Tuning a nanobody against FeoA

The target is FeoA, an Fe2+ transport system protein from Eubacteriales: MSLNKVEKGKYYKIKSVPDMDILKSLGVRENDTVFKKHTYIWGGPTLLEIDSREIAISNAIASSISVEESEVA

We start from this nanobody: QVQLQESGGGLVQAGGSLRLSCAASGRTSSIDSFGWFRQAPGTEREFVAAIRWSTGSTYYADSVKGRFTISIDKAKNTVYLQMNSLKPEDTAVYYCAALARLYDGILEIYWGQGTQVTVSS

Computed backbone of the complex, before any changes:
Amino acid sequence: MSLNKVEKGKYYKIKSVPDMDILKSLGVRENDTVFKKHTYIWGGPTLLEIDSREIAISNAIASSISVEESEVA
Amino acid sequence: QVQLQESGGGLVQAGGSLRLSCAASGRTSSIDSFGWFRQAPGTEREFVAAIRWSTGSTYYADSVKGRFTISIDKAKNTVYLQMNSLKPEDTAVYYCAALARLYDGILEIYWGQGTQVTVSS
């Protein structure tokens, strides 16, 4: 499922990502786990928590990231 | 890489006014927008107001429209929240937030430590 469409407030394991070095450097890469936060930001970005950082990702980028639900960080 | 420091909170009577300030330091050239959020005990942190750095476009929560005004001073890297016609319901810790560009379509959120606003009736 694409990251922009999955339920907020859960952990997700990354299955595929676009070839973007910035995503890799943030820890958004195959087999890493991210937390999708409940958004409190105006507009429609996907808000992730990654290693205590809060990262907002545009809908275009989030739609290109494939995930599966995970029970753990 | 961005540090935020709020000031201007305090105790005020209902109907009164306060002006909050938030000074940004560090890698401030990357800031896309500023926002103000608030959190009362036992509640979620809620959006109050935001302003885009580049355009000056503003956004407000319905609960504060017409009473609060967000503004920026680009020379000082400072965002302000003018709060007028304050109500007891506005009592909360107010947080400044900055959204800093890491890449096109990717932002990082930085938070201040918060400033208490208490509105007594």

Numbering runs sequentially along each chain, not by an antibody scheme. Every structure and binding change we discuss is a computed prediction, not an observation.

The site has three parts. A greasy patch on the target, including Met20, Ile22, Leu23, Leu26 and Ile61, receives Leu102, Tyr103 and Ile106 from the binder's CDR3. The target's stretch from Arg53 to Ser58, mostly strand, makes backbone hydrogen bonds with the same CDR. And a target loop carrying Tyr40, Ile41 and Trp42 lies against the binder's framework and nearby CDR residues.

Our first trial is G35L+A50Y. The binder's Gly35, in CDR1, grazes the target's Trp42, and Ala50, in CDR2, rests against it. With these mutations, predicted binding appears diminished. Leu35 reaches the target's Tyr40 and Tyr50 still meets Trp42, but the binder's Phe37 and Leu99 lose that ring. Perhaps the added bulk displaces it. We keep the starting design.

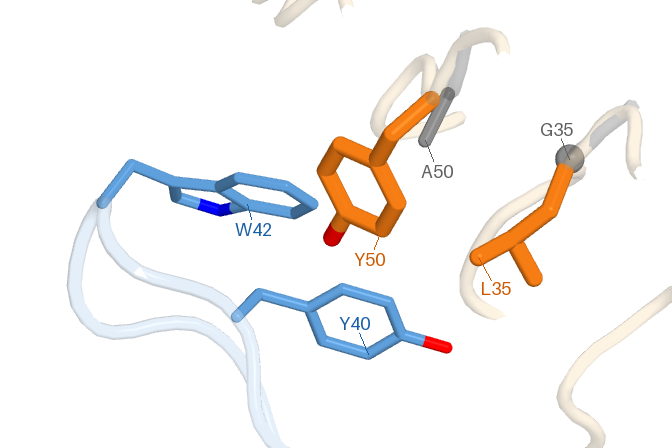
G35L+A50Y near the target's Tyr40 and Trp42, with the old binder laid onto the new pose, old side chains gray, new ones orange and target residues blue. Only one of the repeated predictions is pictured each time, with dashes for its possible hydrogen bonds; the discussion ignores those that don't recur across predictions.

Next is G105L. In CDR3, Gly105 makes a backbone hydrogen bond with the target's Ser58. Grafting in leucine is predicted to loosen the grip sharply. No reliable pose emerges, so we drop it. Glycine may suit this spot because it is small and bends the backbone easily.

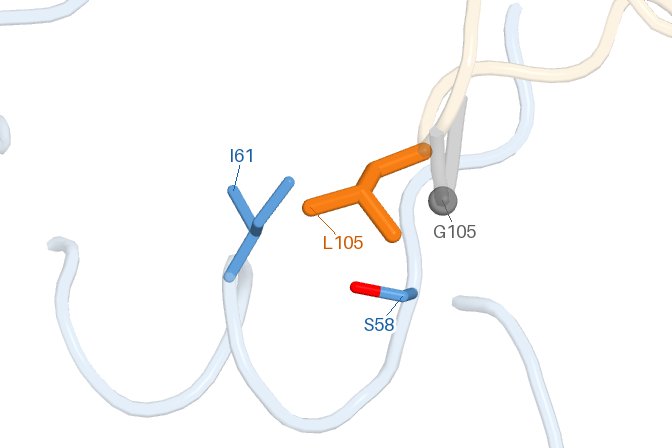
G105L with the target's Ser58 and Ile61.

Now, S33L+W53R. Ser33 in CDR1 only brushes the target's Trp42, and Trp53 in CDR2 has no lasting contact. Here predicted binding gets better, and this becomes the best design so far. Neither new side chain holds the target steadily, and the binder's Phe37, Phe47 and Leu99 lose their packing on Trp42, so the contacts do not explain the gain.

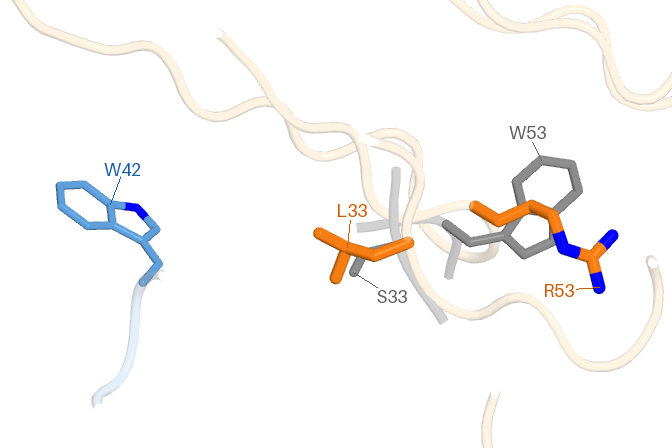
S33L+W53R with the target's Trp42.

We turn to G105S+E108L+I109L, all in CDR3. Gly105 bonds to the target's Ser58, Glu108 forms a salt bridge with its Arg53, and Ile109 bonds to the backbone of its Glu54 while touching Leu47. Once these are in, expected affinity is much lower. The complex cannot be placed with confidence, and we discard the set. Losing the glycine or the charge pair could each be responsible.

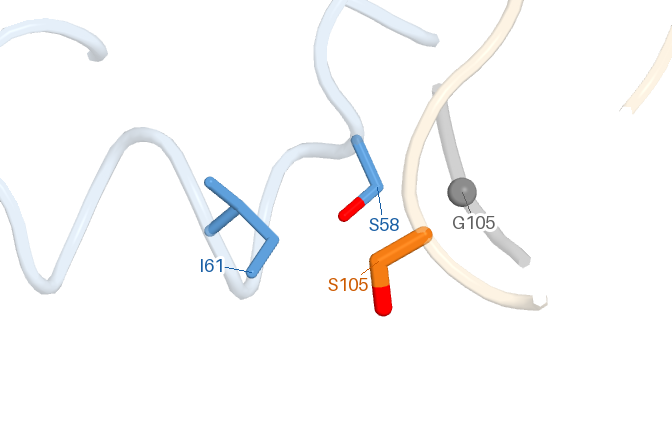
G105S with the target's Ser58 and Ile61.

Then comes L102G+D104G+L107G. Leu102 leans on the target's Leu26, Asp104 skims its Ile61, and Leu107 pairs with the backbone of its Ala56. The computed verdict is binding greatly weakened. There is no trustworthy pose, and the set is dropped. So many glycines probably leave CDR3 too floppy, besides removing greasy surface.

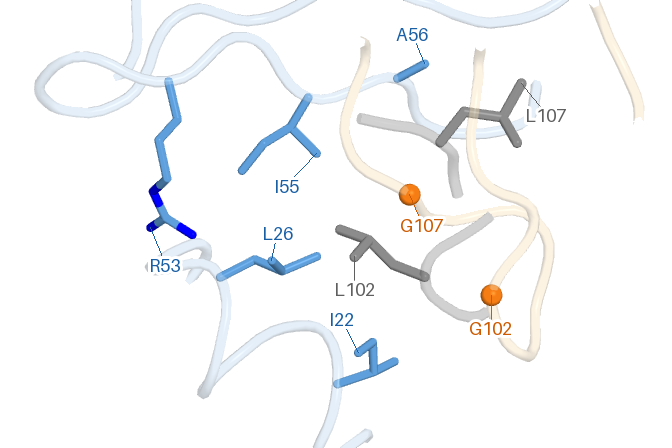
L102G and L107G with the target's Ile22, Leu26, Arg53, Ile55 and Ala56.

Take L107Y alone, at that same backbone link to the target's Ala56. Relative to the best design so far, it makes a poorer binder in the model. Tyr107 keeps the bond and adds packing on Ala56, but the binder's Ile109 loses its backbone bond to Glu54, and Glu108 comes off Ile55. The ring may disturb the strand pairing, so leucine stays.

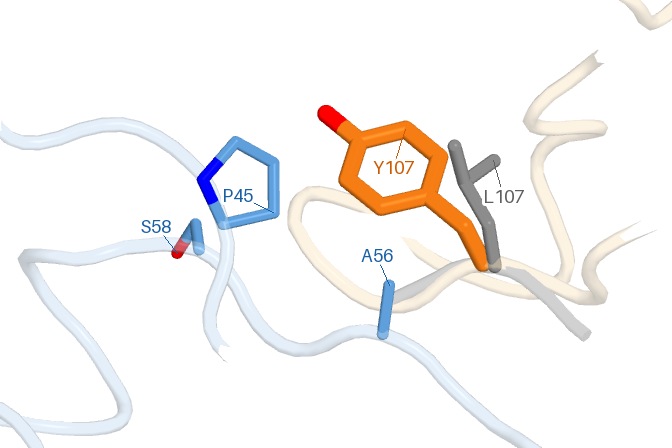
L107Y with the target's Pro45, Ala56 and Ser58.

The next trial is L99R+A100D+D104E, in CDR3. Leu99 now just grazes the target's Ile41, Ala100 has no steady partner, and Asp104 skims Ile61. In their presence, modelled binding appears enhanced, and we carry all three forward. Arg99 lies against the target's Trp42, as do the binder's Phe37 and Ala97, while Asp100 and Glu104 add no real contact. Arginine's flat, charged end suits an aromatic ring, which may help, though we cannot divide the credit.

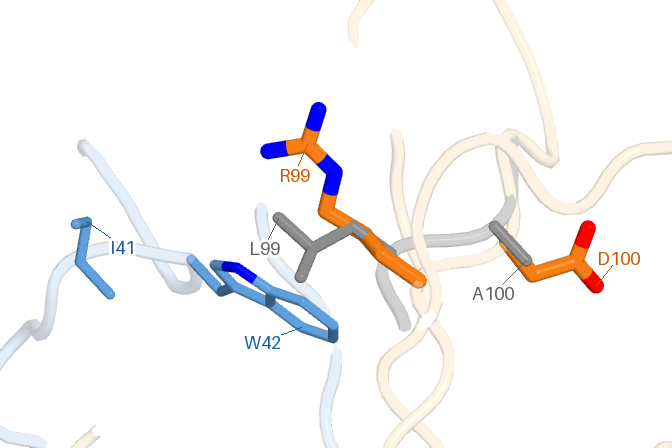
L99R and A100D with the target's Ile41 and Trp42.

Consider A97S+A98H+G105N. At the base of CDR3, Ala97 sits against the target's Trp42 and Ala98 brushes it; Gly105 holds the bond to Ser58. Adding these to the best design so far loosens its predicted grip. Yet Ser97 gains a hydrogen bond to Trp42, and Asn105 keeps the backbone bond while touching Ser58 and Ile61; His98 stays marginal. The contacts do not account for the loss, and we leave the set behind.

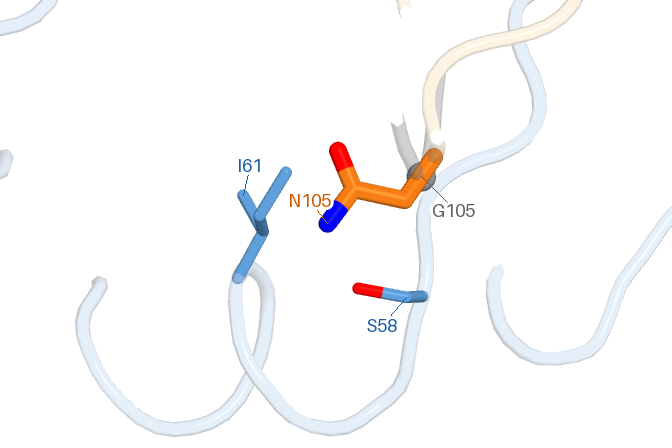
G105N with the target's Ser58 and Ile61.

Now for I106V+L107G. Ile106 nestles among the target's Ile22, Ile57 and Ile61, and Leu107 pairs with its Ala56. Computed binding gets much worse, with no dependable pose. Valine may underfill the patch while glycine slackens the strand. Neither is kept.

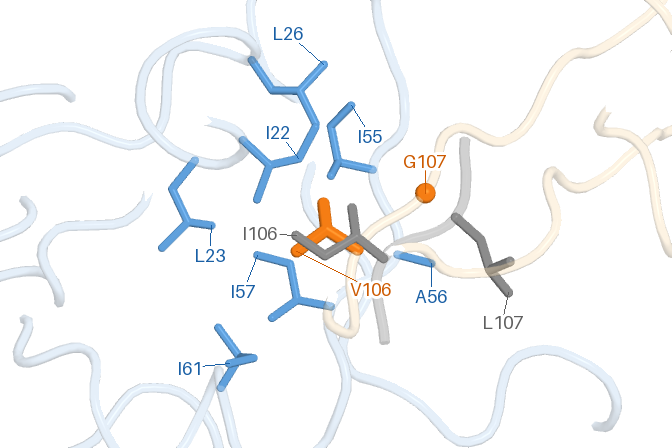
I106V+L107G with the target's Ile22, Leu23, Leu26, Ile55, Ala56, Ile57 and Ile61.

We move to G35E+G105R+L107D. Gly35 grazes the target's Trp42, while Gly105 and Leu107 bond to its Ser58 and Ala56. With these in the sequence, predicted affinity is far lower. Both backbone bonds survive, but Glu35 finds no partner, and the binder's Phe37 and Ala97 lose Trp42. Charges may be costly on this largely nonpolar surface, so we move on without them.

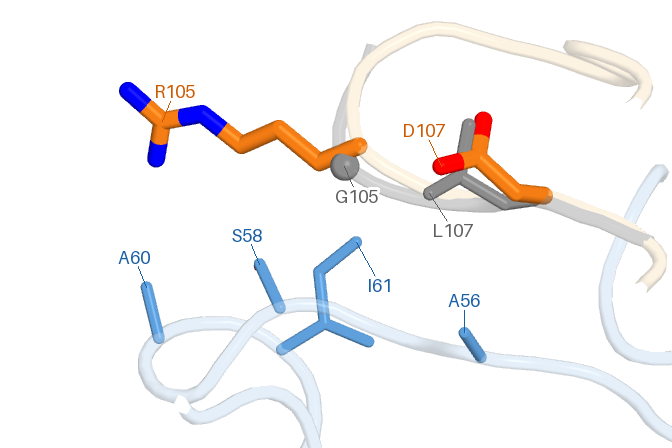
G105R and L107D with the target's Ala56, Ser58, Ala60 and Ile61.

Next, A97M replaces the alanine that sits against the target's Trp42. The model calls binding improved, giving us a new best design so far. Met97 itself hardly touches the ring. Instead, the binder's Phe47 and Tyr59 now pack there as Phe37 lets go, and Arg99 hydrogen-bonds to the tryptophan's backbone. The benefit seems indirect, as though methionine resettles the target's loop among its neighbors.

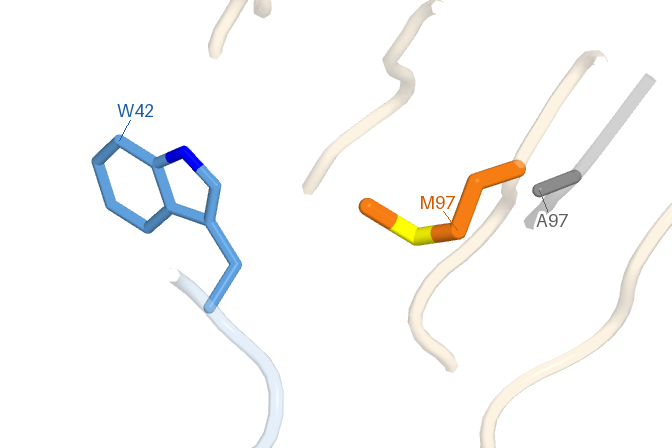
A97M with the target's Trp42.

Then we have R99Y+Y103M+I106V. Arg99 makes that new bond, Tyr103 covers the target's Met20 and Ile22, and Ile106 meets its Ile22, Leu23 and Ile61. Against the best design so far, this is predicted to be a much poorer binder. Met103 keeps the same partners, but Tyr99 loses the bond and Val106 is left packing only on Ile57. Either loss could matter, and the set is dropped.

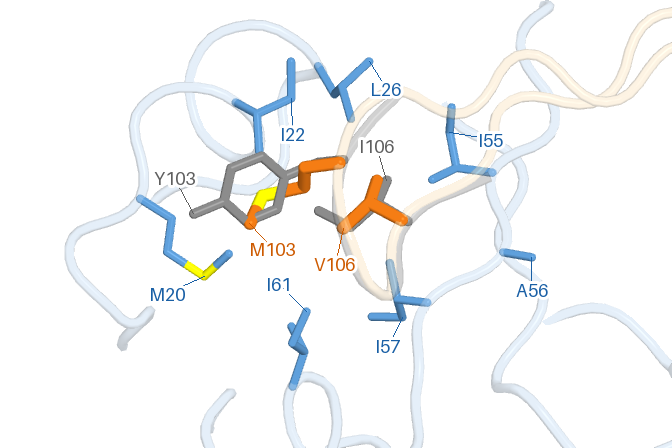
Y103M and I106V with the target's Met20, Ile22, Leu26, Ile55, Ala56, Ile57 and Ile61.

Look at A50L, where the binder's alanine rests on the target's Trp42. With leucine present, predicted binding appears greatly diminished. Leu50 makes no steady contact, the binder's Leu33 and Tyr59 lose the ring, and Arg99 loses its bond. A small side chain here probably leaves the room that Trp42 needs. Alanine stays.

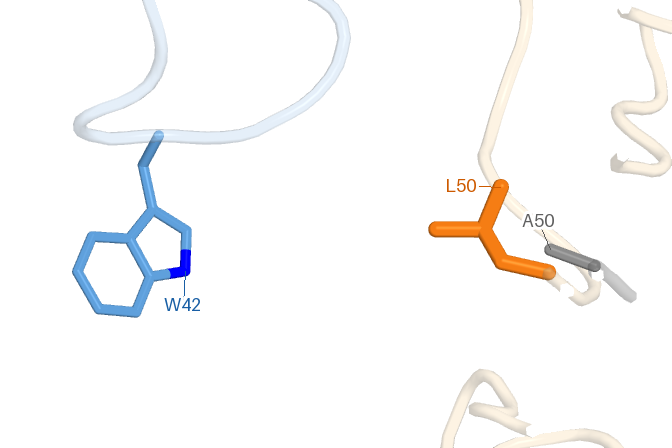
A50L with the target's Trp42.

Next is E104I+I109K. Glu104 skims the target's Ile61, and Ile109 packs on its Glu54 and bonds to that residue's backbone. Grafting these on loosens the modelled grip severely, leaving no credible pose, so we discard them. Lysine near a glutamate sounds attractive, but it may give up the strand preference and greasy packing of isoleucine. The change at 104 could also contribute.

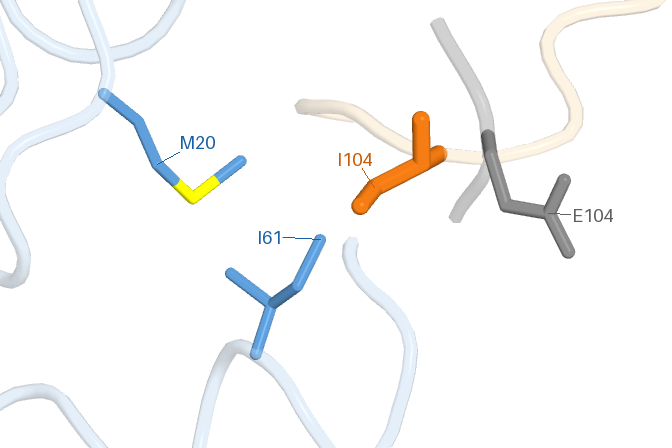
E104I with the target's Met20 and Ile61, the variant laid onto the earlier design's pose.

Now, E108P. Glu108 lies on the target's Ile55 and forms the salt bridge with its Arg53. Predicted binding gets far worse, and no convincing pose is found. Proline removes the charge and probably distorts the strand between the binder's Leu107 and Ile109. We keep glutamate.

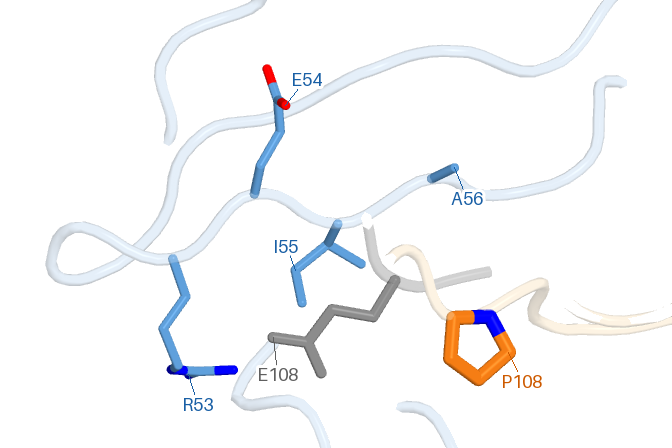
E108P with the target's Arg53, Glu54, Ile55 and Ala56.

We come to A50W+I106F+I109Y. These binder positions face the target's Trp42, greasy patch and Glu54, respectively. Once the aromatics are in, expected affinity is much lower. Phe106 spreads across more of the patch, and Tyr109 adds the target's Tyr40 and Leu47. But Trp50 only brushes Ile41, and both it and the binder's Leu33 are off Trp42. Crowding at 50 would fit the earlier trials, though it is not isolated here. The set is dropped.

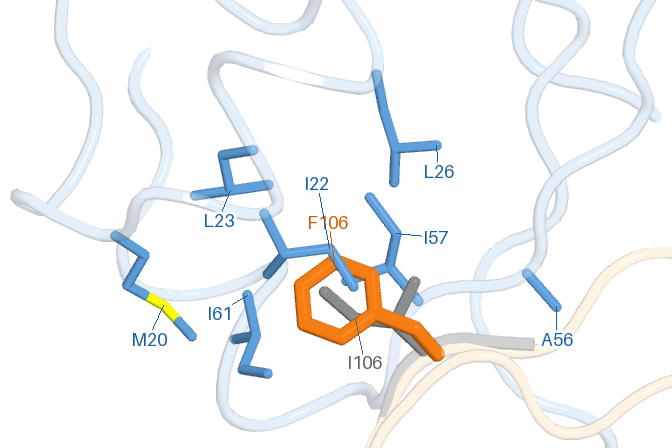
I106F with the target's Met20, Ile22, Leu23, Leu26, Ala56, Ile57 and Ile61.

Take Y59P+E108K. In CDR2, Tyr59 packs against the target's Trp42, while Glu108 pairs with its Arg53. The computed call is binding sharply weakened. Pro59 loses touch with the target, and Lys108 puts a positive charge beside that arginine. Repulsion and lost packing may both contribute, and neither mutation is kept.

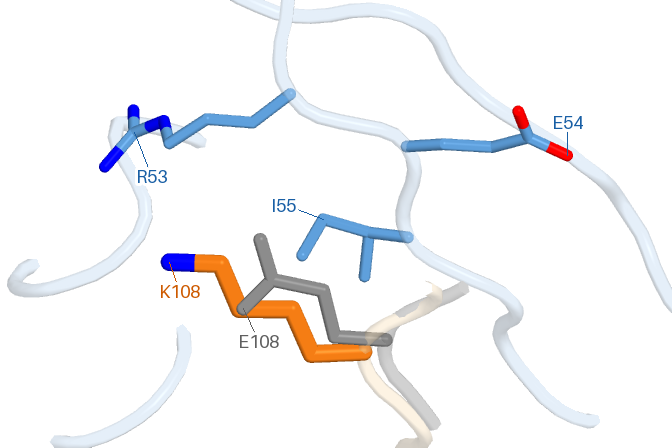
E108K with the target's Arg53, Glu54 and Ile55.

The overall best, then, carries S33L+W53R+A97M+L99R+A100D+D104E. It is predicted to bind far better than the start, with a confidently modelled interface: QVQLQESGGGLVQAGGSLRLSCAASGRTSSIDLFGWFRQAPGTEREFVAAIRRSTGSTYYADSVKGRFTISIDKAKNTVYLQMNSLKPEDTAVYYCMARDRLYEGILEIYWGQGTQVTVSS

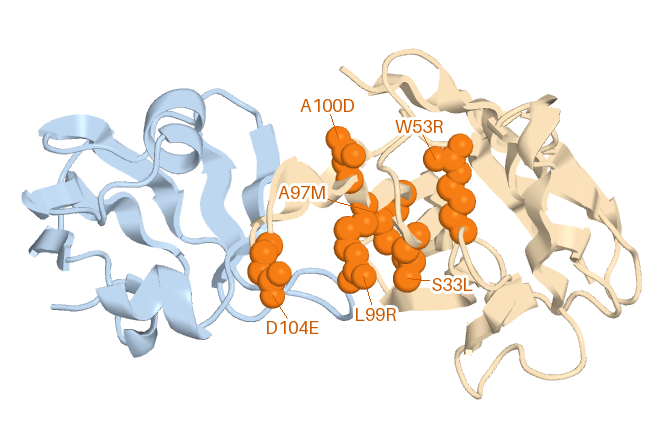
The final complex, with the target pale blue, the binder pale orange and side chains that differ from the start as orange spheres.

So what does this target want? The predictions favor a CDR3 whose backbone pairs with the target's Ser58, Ala56 and Glu54, through flexible Gly105 and nonpolar Leu107 and Ile109, with acidic Glu108 facing the target's Arg53. They favor hydrophobic Leu102, Tyr103 and Ile106 on the greasy patch, although these were changed only in combinations.

Around the target's Trp42, they favor a roomy nonpolar cradle from the binder's Leu33, Phe47, small Ala50 and Tyr59, with Arg99 bonding to the tryptophan's backbone and Met97 apparently helping indirectly. The framework's Phe37 and Trp111 supply aromatic packing on the target's Tyr40.

The predictions argue against bulk at binder position 50, replacing Gly105 or Leu107, and proline or positive charge at 108. And they warn us against judging a mutation by its own new contacts, because what its neighbors gain or lose can matter as much.